Biochemist: An aspartate on a helix of PatD, a cyanobacterial heterocyst frequency control protein, faces the loops of a nanobody binder.

The target, PatD: MAKLSEEVLTIVLNLQRQLLKLIDEVTATEFVIFEQFGEVEGTIDYFRQLQNAQERADSYYQRLFTTLRQIYPSQPIAAHDRLELLDQFIGEAEATIDAVGATISEIRRDFNLS

The starting binder: QVQLVESGGGLVQAGGSLRLSCAASERTPGINLLGWFRQAPGKEREFVAAIYWIVGVTDYADSVKGRFTISRDNNKNTISLQMNSLKPEDTAVYYCAAAGAVPDKSDPSEWAHWGQGTQVTVSS

Folding the sequences together gives this model.
Amino acid sequence: MAKLSEEVLTIVLNLQRQLLKLIDEVTATEFVIFEQFGEVEGTIDYFRQLQNAQERADSYYQRLFTTLRQIYPSQPIAAHDRLELLDQFIGEAEATIDAVGATISEIRRDFNLS
Amino acid sequence: QVQLVESGGGLVQAGGSLRLSCAASERTPGINLLGWFRQAPGKEREFVAAIYWIVGVTDYADSVKGRFTISRDNNKNTISLQMNSLKPEDTAVYYCAAAGAVPDKSDPSEWAHWGQGTQVTVSS
Repeated sequence: MAKLSEEVLTIVLNLQRQLLKLIDEVTATEFVIFEQFGEVEGTIDYFRQLQNAQERADSYYQRLFTTLRQIYPSQPIAAHDRLELLDQFIGEAEATIDAVGATISEIRRDFNLS
Repeated sequence: QVQLVESGGGLVQAGGSLRLSCAASERTPGINLLGWFRQAPGKEREFVAAIYWIVGVTDYADSVKGRFTISRDNNKNTISLQMNSLKPEDTAVYYCAAAGAVPDKSDPSEWAHWGQGTQVTVSS
């Protein structure tokens, strides 16, 4: 018995893929800045922003994962509050992806990275 | 900015039906909760129904359960409220609303975006 439509499951898995891609981009940006400039007064705040962005992306990856694990074992149907929470986390993950993406772009621009 | 436009209000006799629609100008990331509130003269706005856009789960106020049905149309960025077995106490201005994550769906102050409202009048 499907607990969610295939469309919704695909949306969630795609969001997790995007969150992992952002974590890769955040850590790659961090690596390049540290390699070229080191950890100094001019880069410390950028590293904090990148670490915060990584933590936010990782948090929503985990929230989506955990919520799916709570939905599928429930019988005979998924709990109403778990379905509400999933929808909420989908929306928040979408917003987080946009925000983290913007942060990466701004930081890369500030350091003239491609 | 999401803009919400209601339609479908009118005058109907008790026991009748109406269908309200709310068009959203765009889908905004993080704004997934859509719903209906109503306000009768001299009363505060009260929650009627909500739908979570992606998953499709719905909630209803006790006073309308079994009579009202909220639905969505992804292709048109609209939600609808089918109101059956209408009673005079359903007379109110009906507002479409949208929100992100909210602690209390029934609290109007938690909702960020509102339509202009559409009048529903149920005569005996």

How do they meet?

Structural biologist: All structures and outcomes here are computed rather than measured. Numbering each chain sequentially, that aspartate is Asp87, flanked on the target by acidic Glu84 and Glu94 and nonpolar Leu83 and Ile90. The binder's CDR1 loop lies toward Glu94, CDR2 covers Asp87, and CDR3 reaches Glu84.

Biochemist: Take the binder mutations glycine 30 to isoleucine and asparagine 32 to alanine. Does binding stay the same?

Structural biologist: No, it is predicted to fall sharply. Gly30 hydrogen-bonds backbone to backbone with target Gly91, and Asn32 bonds to the backbone of target Asp87. The variant has no reliable placement. Added bulk may prevent that close approach, and alanine's side chain cannot hydrogen-bond.

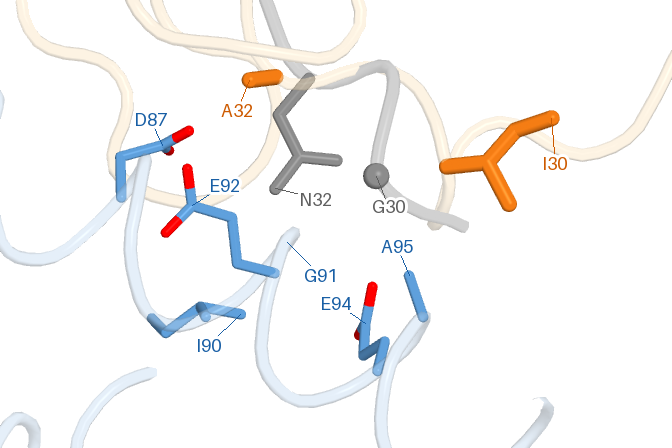
Glycine 30 to isoleucine and asparagine 32 to alanine, overlaid on the earlier pose, with old side chains gray, new ones orange, and target residues including Asp87 and Gly91 blue. Only one of the repeated predictions is pictured each time, with dashes for its possible hydrogen bonds; the text goes by what most predictions agree on, which may be fewer bonds.

Biochemist: How do valine 55 to threonine and valine 57 to threonine affect complex formation?

Structural biologist: It is predicted to be disfavoured. Both valines rest against target Leu83 and its neighbours. Threonine has a similar shape but is polar, which may suit that patch poorly, though the new contacts are uncertain.

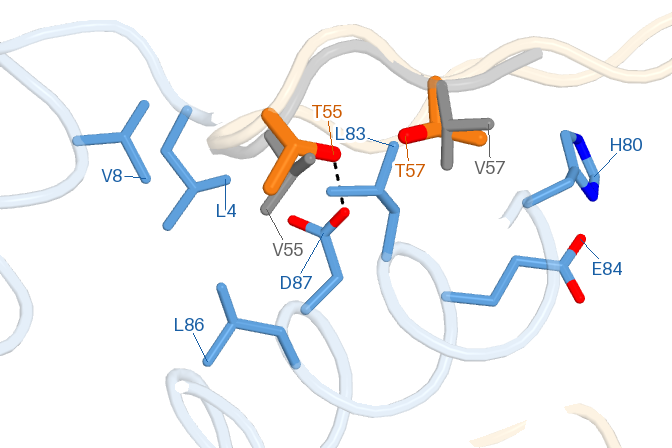
Valine 55 to threonine and valine 57 to threonine, near target His80, Leu83 and Asp87.

Biochemist: Is binding diminished with proline 29 to phenylalanine and tyrosine 52 to asparagine?

Structural biologist: Yes, greatly, in the prediction. Pro29 lies against target Glu94, and Tyr52 across target Glu84 and Asp87. No dependable arrangement emerges; losing either proline's rigidity or tyrosine's broad ring could be responsible.

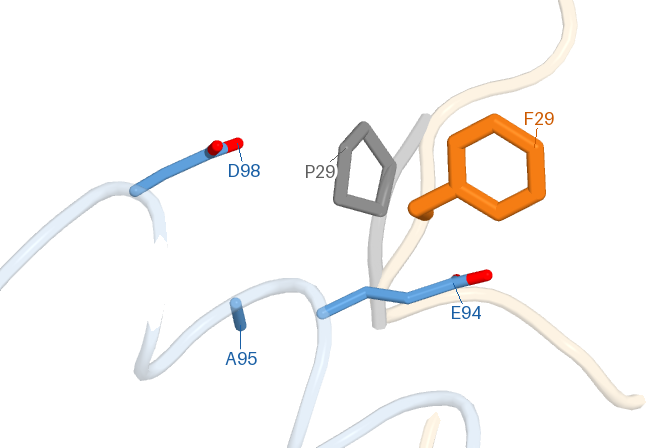
Proline 29 to phenylalanine, overlaid on the earlier pose near target Glu94 and Ala95.

Biochemist: With glycine 30 to asparagine and tyrosine 52 to arginine, is binding increased, decreased or unchanged?

Structural biologist: Predicted binding is much decreased, and the binder's position becomes unclear. Arginine might seem suited to target Glu84 and Asp87, but it replaces the ring covering them, while asparagine may crowd target Gly91.

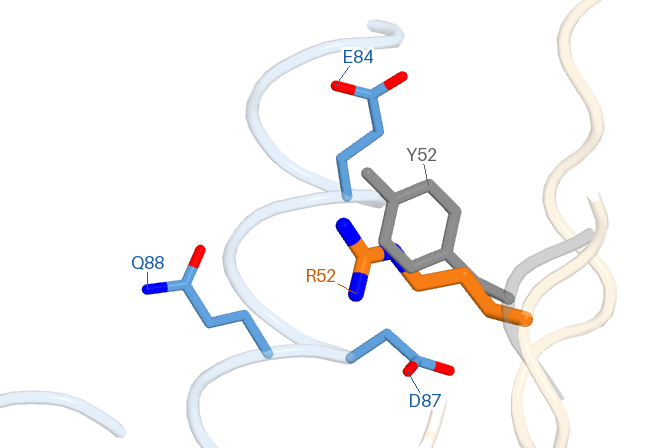
Tyrosine 52 to arginine, overlaid on the earlier pose near target Glu84, Asp87 and Gln88.

Biochemist: What do tyrosine 52 to glutamine and valine 55 to aspartate do?

Structural biologist: They severely impair modelled binding, leaving no trustworthy structure. The ring goes again, and a negative charge replaces the valine touching target Leu83, Leu86 and Asp87. That probably trades nonpolar packing for repulsion.

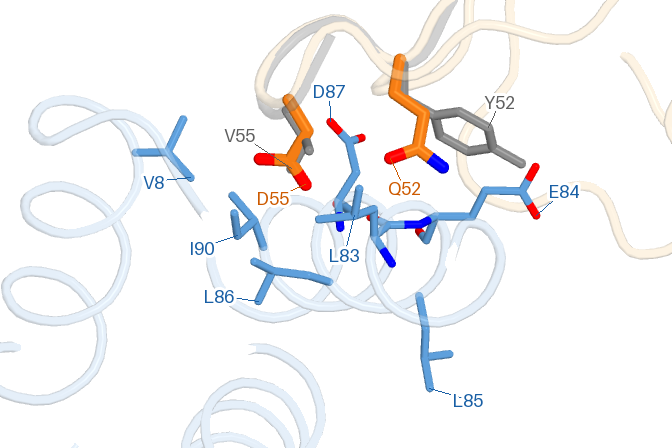
Tyrosine 52 to glutamine and valine 55 to aspartate, overlaid on the earlier pose near target Leu83, Glu84 and Asp87.

Biochemist: If isoleucine 54 to tyrosine and aspartate 59 to asparagine are the only differences, does binding stay the same?

Structural biologist: No, it is predicted to increase, and this replaces the start as the running best. Tyr54 keeps isoleucine's backbone hydrogen bond to target Asp87 and its contact with Ile90, while reaching target Ile11 and hydrogen-bonding to Glu94. Asn59 gives up a hydrogen bond to target His80 but removes a negative charge beside Glu84. Elsewhere, binder Pro29 gains target Ala95, and binder Val55 loses target Leu86. Longer reach, less repulsion or both may explain the gain.

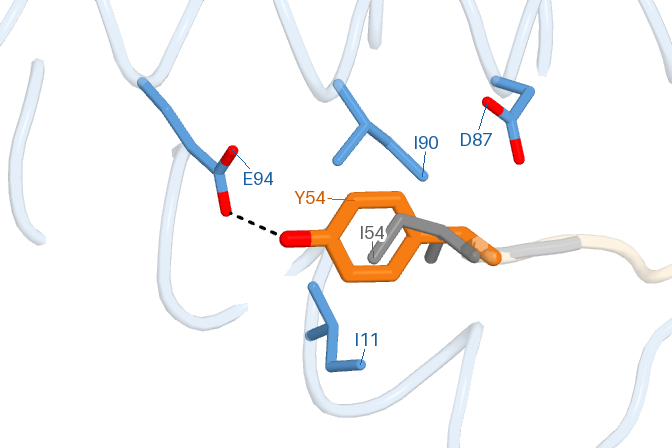
Isoleucine 54 to tyrosine, near target Ile11, Asp87, Ile90 and Glu94.

Biochemist: What is the outlook for complex formation with arginine 27 to leucine and valine 57 to isoleucine?

Structural biologist: It is predicted to be strongly disfavoured, with no settled binding geometry. Leucine cannot keep Arg27's salt bridge to target Glu94, and isoleucine may crowd target His80, Leu83 and Glu84, where Val57 sits.

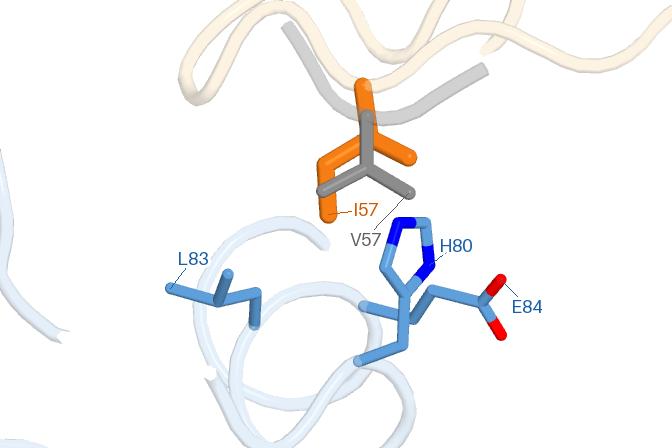
Valine 57 to isoleucine, near target His80, Leu83 and Glu84.

Biochemist: Do tyrosine 52 to alanine and tyrosine 54 to aspartate diminish binding?

Structural biologist: Yes, a large loss is expected. Rings that together span target Ile11, Glu84, Asp87, Ile90 and Glu94 disappear, and the variant cannot be placed with any certainty. The acidic surface plausibly repels the new aspartate too.

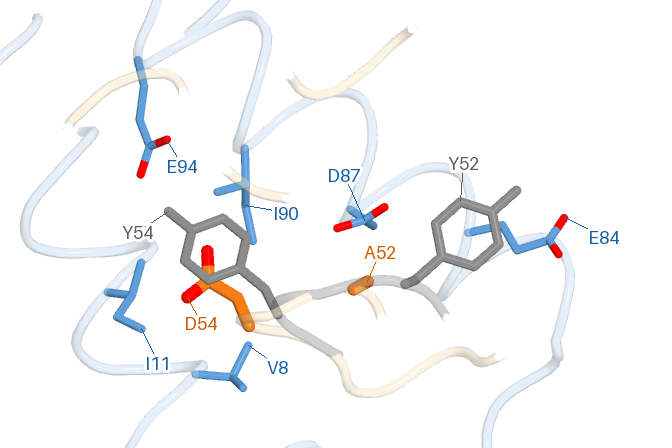
Tyrosine 52 to alanine and tyrosine 54 to aspartate, near target Ile11, Glu84, Asp87 and Glu94.

Biochemist: How would you classify the effect of arginine 27 to tyrosine with threonine 58 to aspartate?

Structural biologist: As a steep decrease in computed binding. The salt bridge to target Glu94 is lost, as is Thr58's glancing contact with target His80, and neither replacement engages steadily. Both mutations make the binder more negative, a likely handicap here.

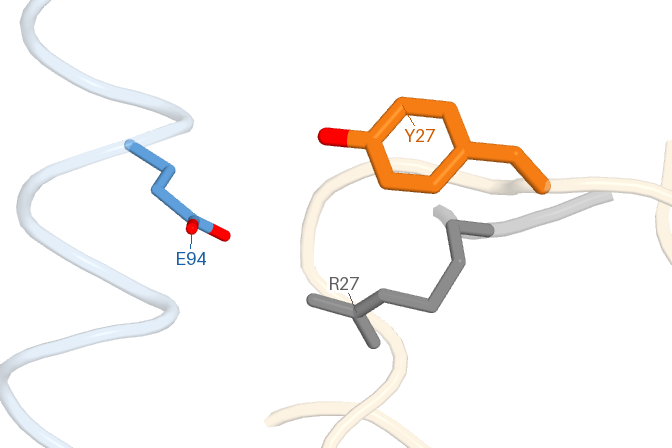
Arginine 27 to tyrosine, near target Glu94.

Biochemist: Explain what tryptophan 53 to arginine and proline 103 to aspartate do.

Structural biologist: They enhance predicted binding, and both join the running best. The contacts do not explain it: residue 53 only grazes target Asp87 before and after, and residue 103 has no lasting contact in either form.

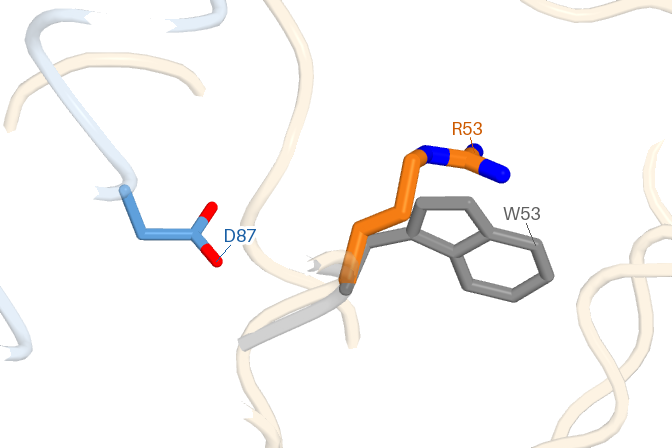
Tryptophan 53 to arginine, near target Asp87.

Biochemist: Would binding remain the same after isoleucine 31 to tyrosine and tyrosine 52 to tryptophan?

Structural biologist: No, it is expected to increase, so both are carried forward. Trp52 still covers target Glu84 and Asp87 and extends to Gln88, although binder Asn59 loses a hydrogen bond to target Glu84. Residue 31 makes no persistent contact either way. The broader ring is a plausible cause, but this trial does not separate the mutations.

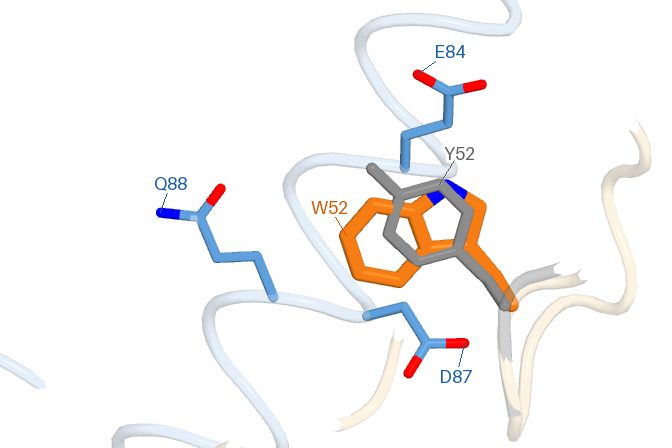
Tyrosine 52 to tryptophan, near target Glu84, Asp87 and Gln88.

Biochemist: Predict complex formation with tryptophan 52 to arginine and tyrosine 54 to tryptophan.

Structural biologist: It is computed to be heavily disfavoured. Arg52 forms a salt bridge with target Glu84 but no longer reaches Gln88. Trp54 retains tyrosine's packing without its hydrogen bond to target Glu94. Binder Asn32 also loses a bond to target Asp87, and binder Val57 leaves target His80. The new charge pair apparently cannot repay these losses.

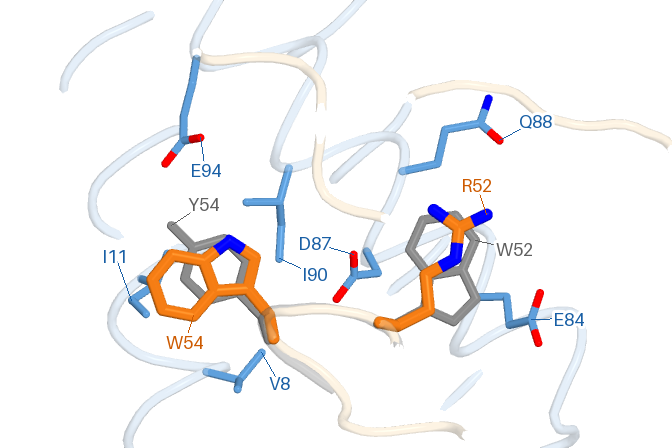
Tryptophan 52 to arginine and tyrosine 54 to tryptophan, near target Glu84, Asp87, Gln88 and Glu94.

Biochemist: Is binding weaker with proline 29 to asparagine and asparagine 59 to tyrosine?

Structural biologist: Yes, it is modelled as weaker. Pro29's packing against target Glu94 and Ala95 gives way to faint contact with Gly91 and Ala95, and binder Val57 loses target Glu84. Yet Tyr59 hydrogen-bonds to that glutamate, which asparagine only skims, binder Arg27 pairs with target Asp98, and binder Arg53's backbone bonds to target Asp87. Proline's fit may matter more than extra polar contacts.

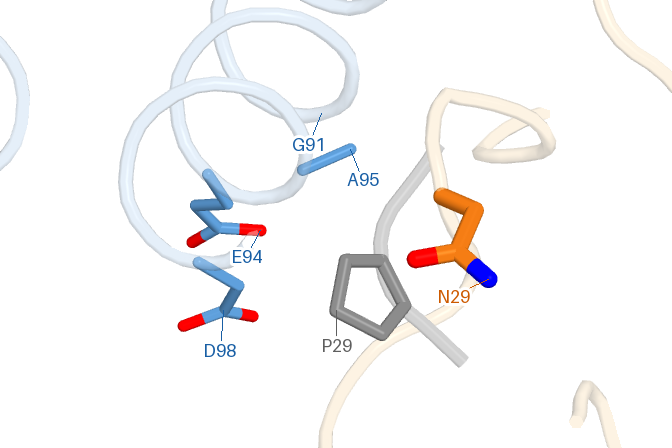
Proline 29 to asparagine, near target Gly91, Glu94 and Ala95.

Biochemist: Valine 55 to isoleucine with lysine 105 to asparagine: increased, decreased or unchanged?

Structural biologist: Greatly decreased, by prediction. Ile55 keeps valine's contacts and adds target Glu84, but Asn105 loses lysine's salt bridge to that glutamate, and binder Val57 slips off target Leu83. Either the missing charge or the extra bulk could be to blame.

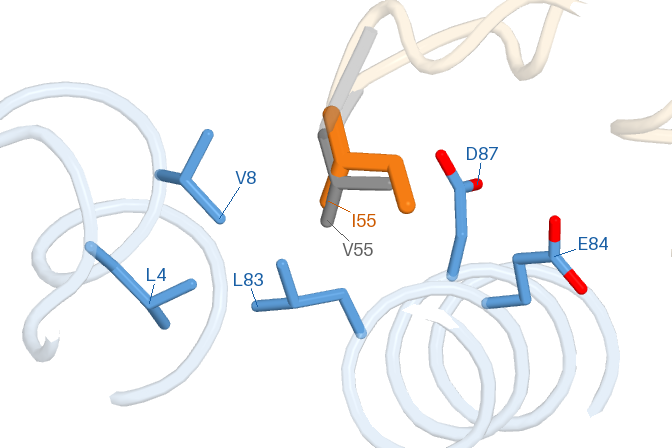
Valine 55 to isoleucine, near target Leu83, Glu84 and Asp87.

Biochemist: What happens to binding with glycine 100 to tryptophan and valine 102 to leucine?

Structural biologist: It is predicted to be impaired. The original residues only brush target Gln88. Trp100 hydrogen-bonds to target Glu92 and lies against it and Ala95, Leu102 finds no regular partner, and binder Ala101 gains target Gln88. These contacts leave the decline unexplained.

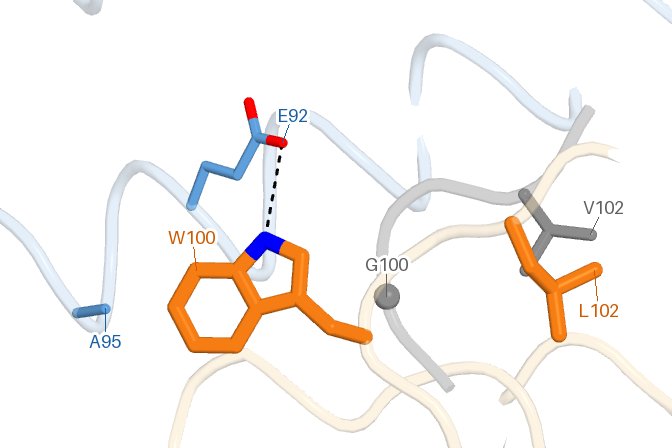
Glycine 100 to tryptophan and valine 102 to leucine, with target Glu92 and Ala95.

Biochemist: If only asparagine 32 to arginine and asparagine 59 to phenylalanine are added, is binding the same?

Structural biologist: No, predicted binding drops steeply, and the complex is poorly defined. Asn32 bonds to both backbone and side chain of target Asp87, whereas Asn59 hardly meets target Glu84. Arginine may be too long for Asn32's place, however suitable its charge.

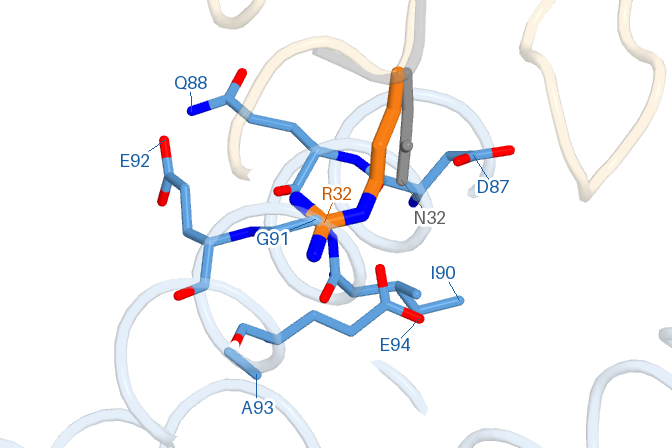
Asparagine 32 to arginine, overlaid on the earlier pose near target Asp87, Gln88 and Gly91.

Biochemist: How does complex formation respond to tryptophan 52 to tyrosine and alanine 112 to aspartate?

Structural biologist: It is expected to be disfavoured. Tyr52 keeps target Glu84 and Asp87 but loses Gln88, which binder Ala101 picks up. This fits a preference for tryptophan, though residue 112, without stable target contact in either form, could contribute through its new charge.

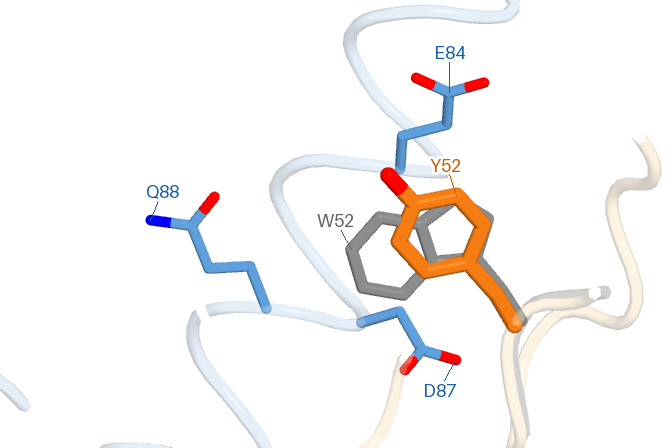
Tryptophan 52 to tyrosine, near target Glu84, Asp87 and Gln88.

Biochemist: Is binding diminished by asparagine 32 to serine and tyrosine 54 to threonine?

Structural biologist: Yes, according to the prediction. Ser32 keeps the bond to target Asp87's backbone but not to its side chain. Thr54 retains its backbone bond and touches target Ile90, but loses Ile11 and Glu94. Binder Asn59 gains a hydrogen bond to target Glu84, seemingly too little to offset the shorter side chains.

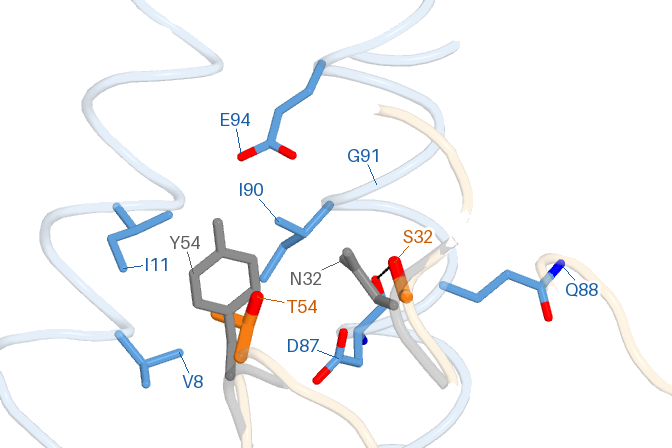
Asparagine 32 to serine and tyrosine 54 to threonine, near target Ile11, Asp87, Ile90 and Glu94.

Biochemist: Which design comes out best overall?

Structural biologist: The one combining isoleucine 31 to tyrosine, tyrosine 52 to tryptophan, tryptophan 53 to arginine, isoleucine 54 to tyrosine, aspartate 59 to asparagine and proline 103 to aspartate. It is predicted to bind far better than the start, with moderate confidence in the interface.

Its sequence: QVQLVESGGGLVQAGGSLRLSCAASERTPGYNLLGWFRQAPGKEREFVAAIWRYVGVTNYADSVKGRFTISRDNNKNTISLQMNSLKPEDTAVYYCAAAGAVDDKSDPSEWAHWGQGTQVTVSS

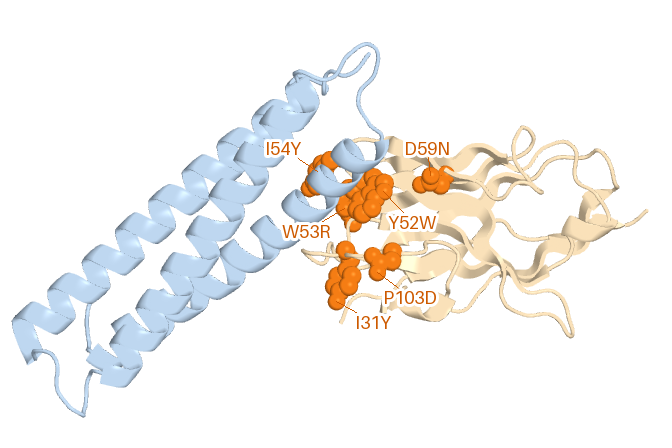
The final complex, target pale blue and binder pale orange, with side chains that differ from the start as orange spheres.

Biochemist: What does this target want from a binder?

Structural biologist: The predictions favour a close fit around target Asp87, though paired mutations make each position's role an inference. On the binder, that means a broad aromatic Trp52, a Tyr54 reaching target Ile11 and Glu94, and a compact hydrogen-bonding Asn32. They favour keeping small, nonpolar Val55 and Val57 against target Leu83, Pro29 and Gly30 close to the helix, and positive Arg27 and Lys105 opposite target Glu94 and Glu84.

They argue against bulk at binder positions 30 and 32, acidic side chains facing the target's carboxylates, and giving up ring packing or a snug proline merely to add polar contacts.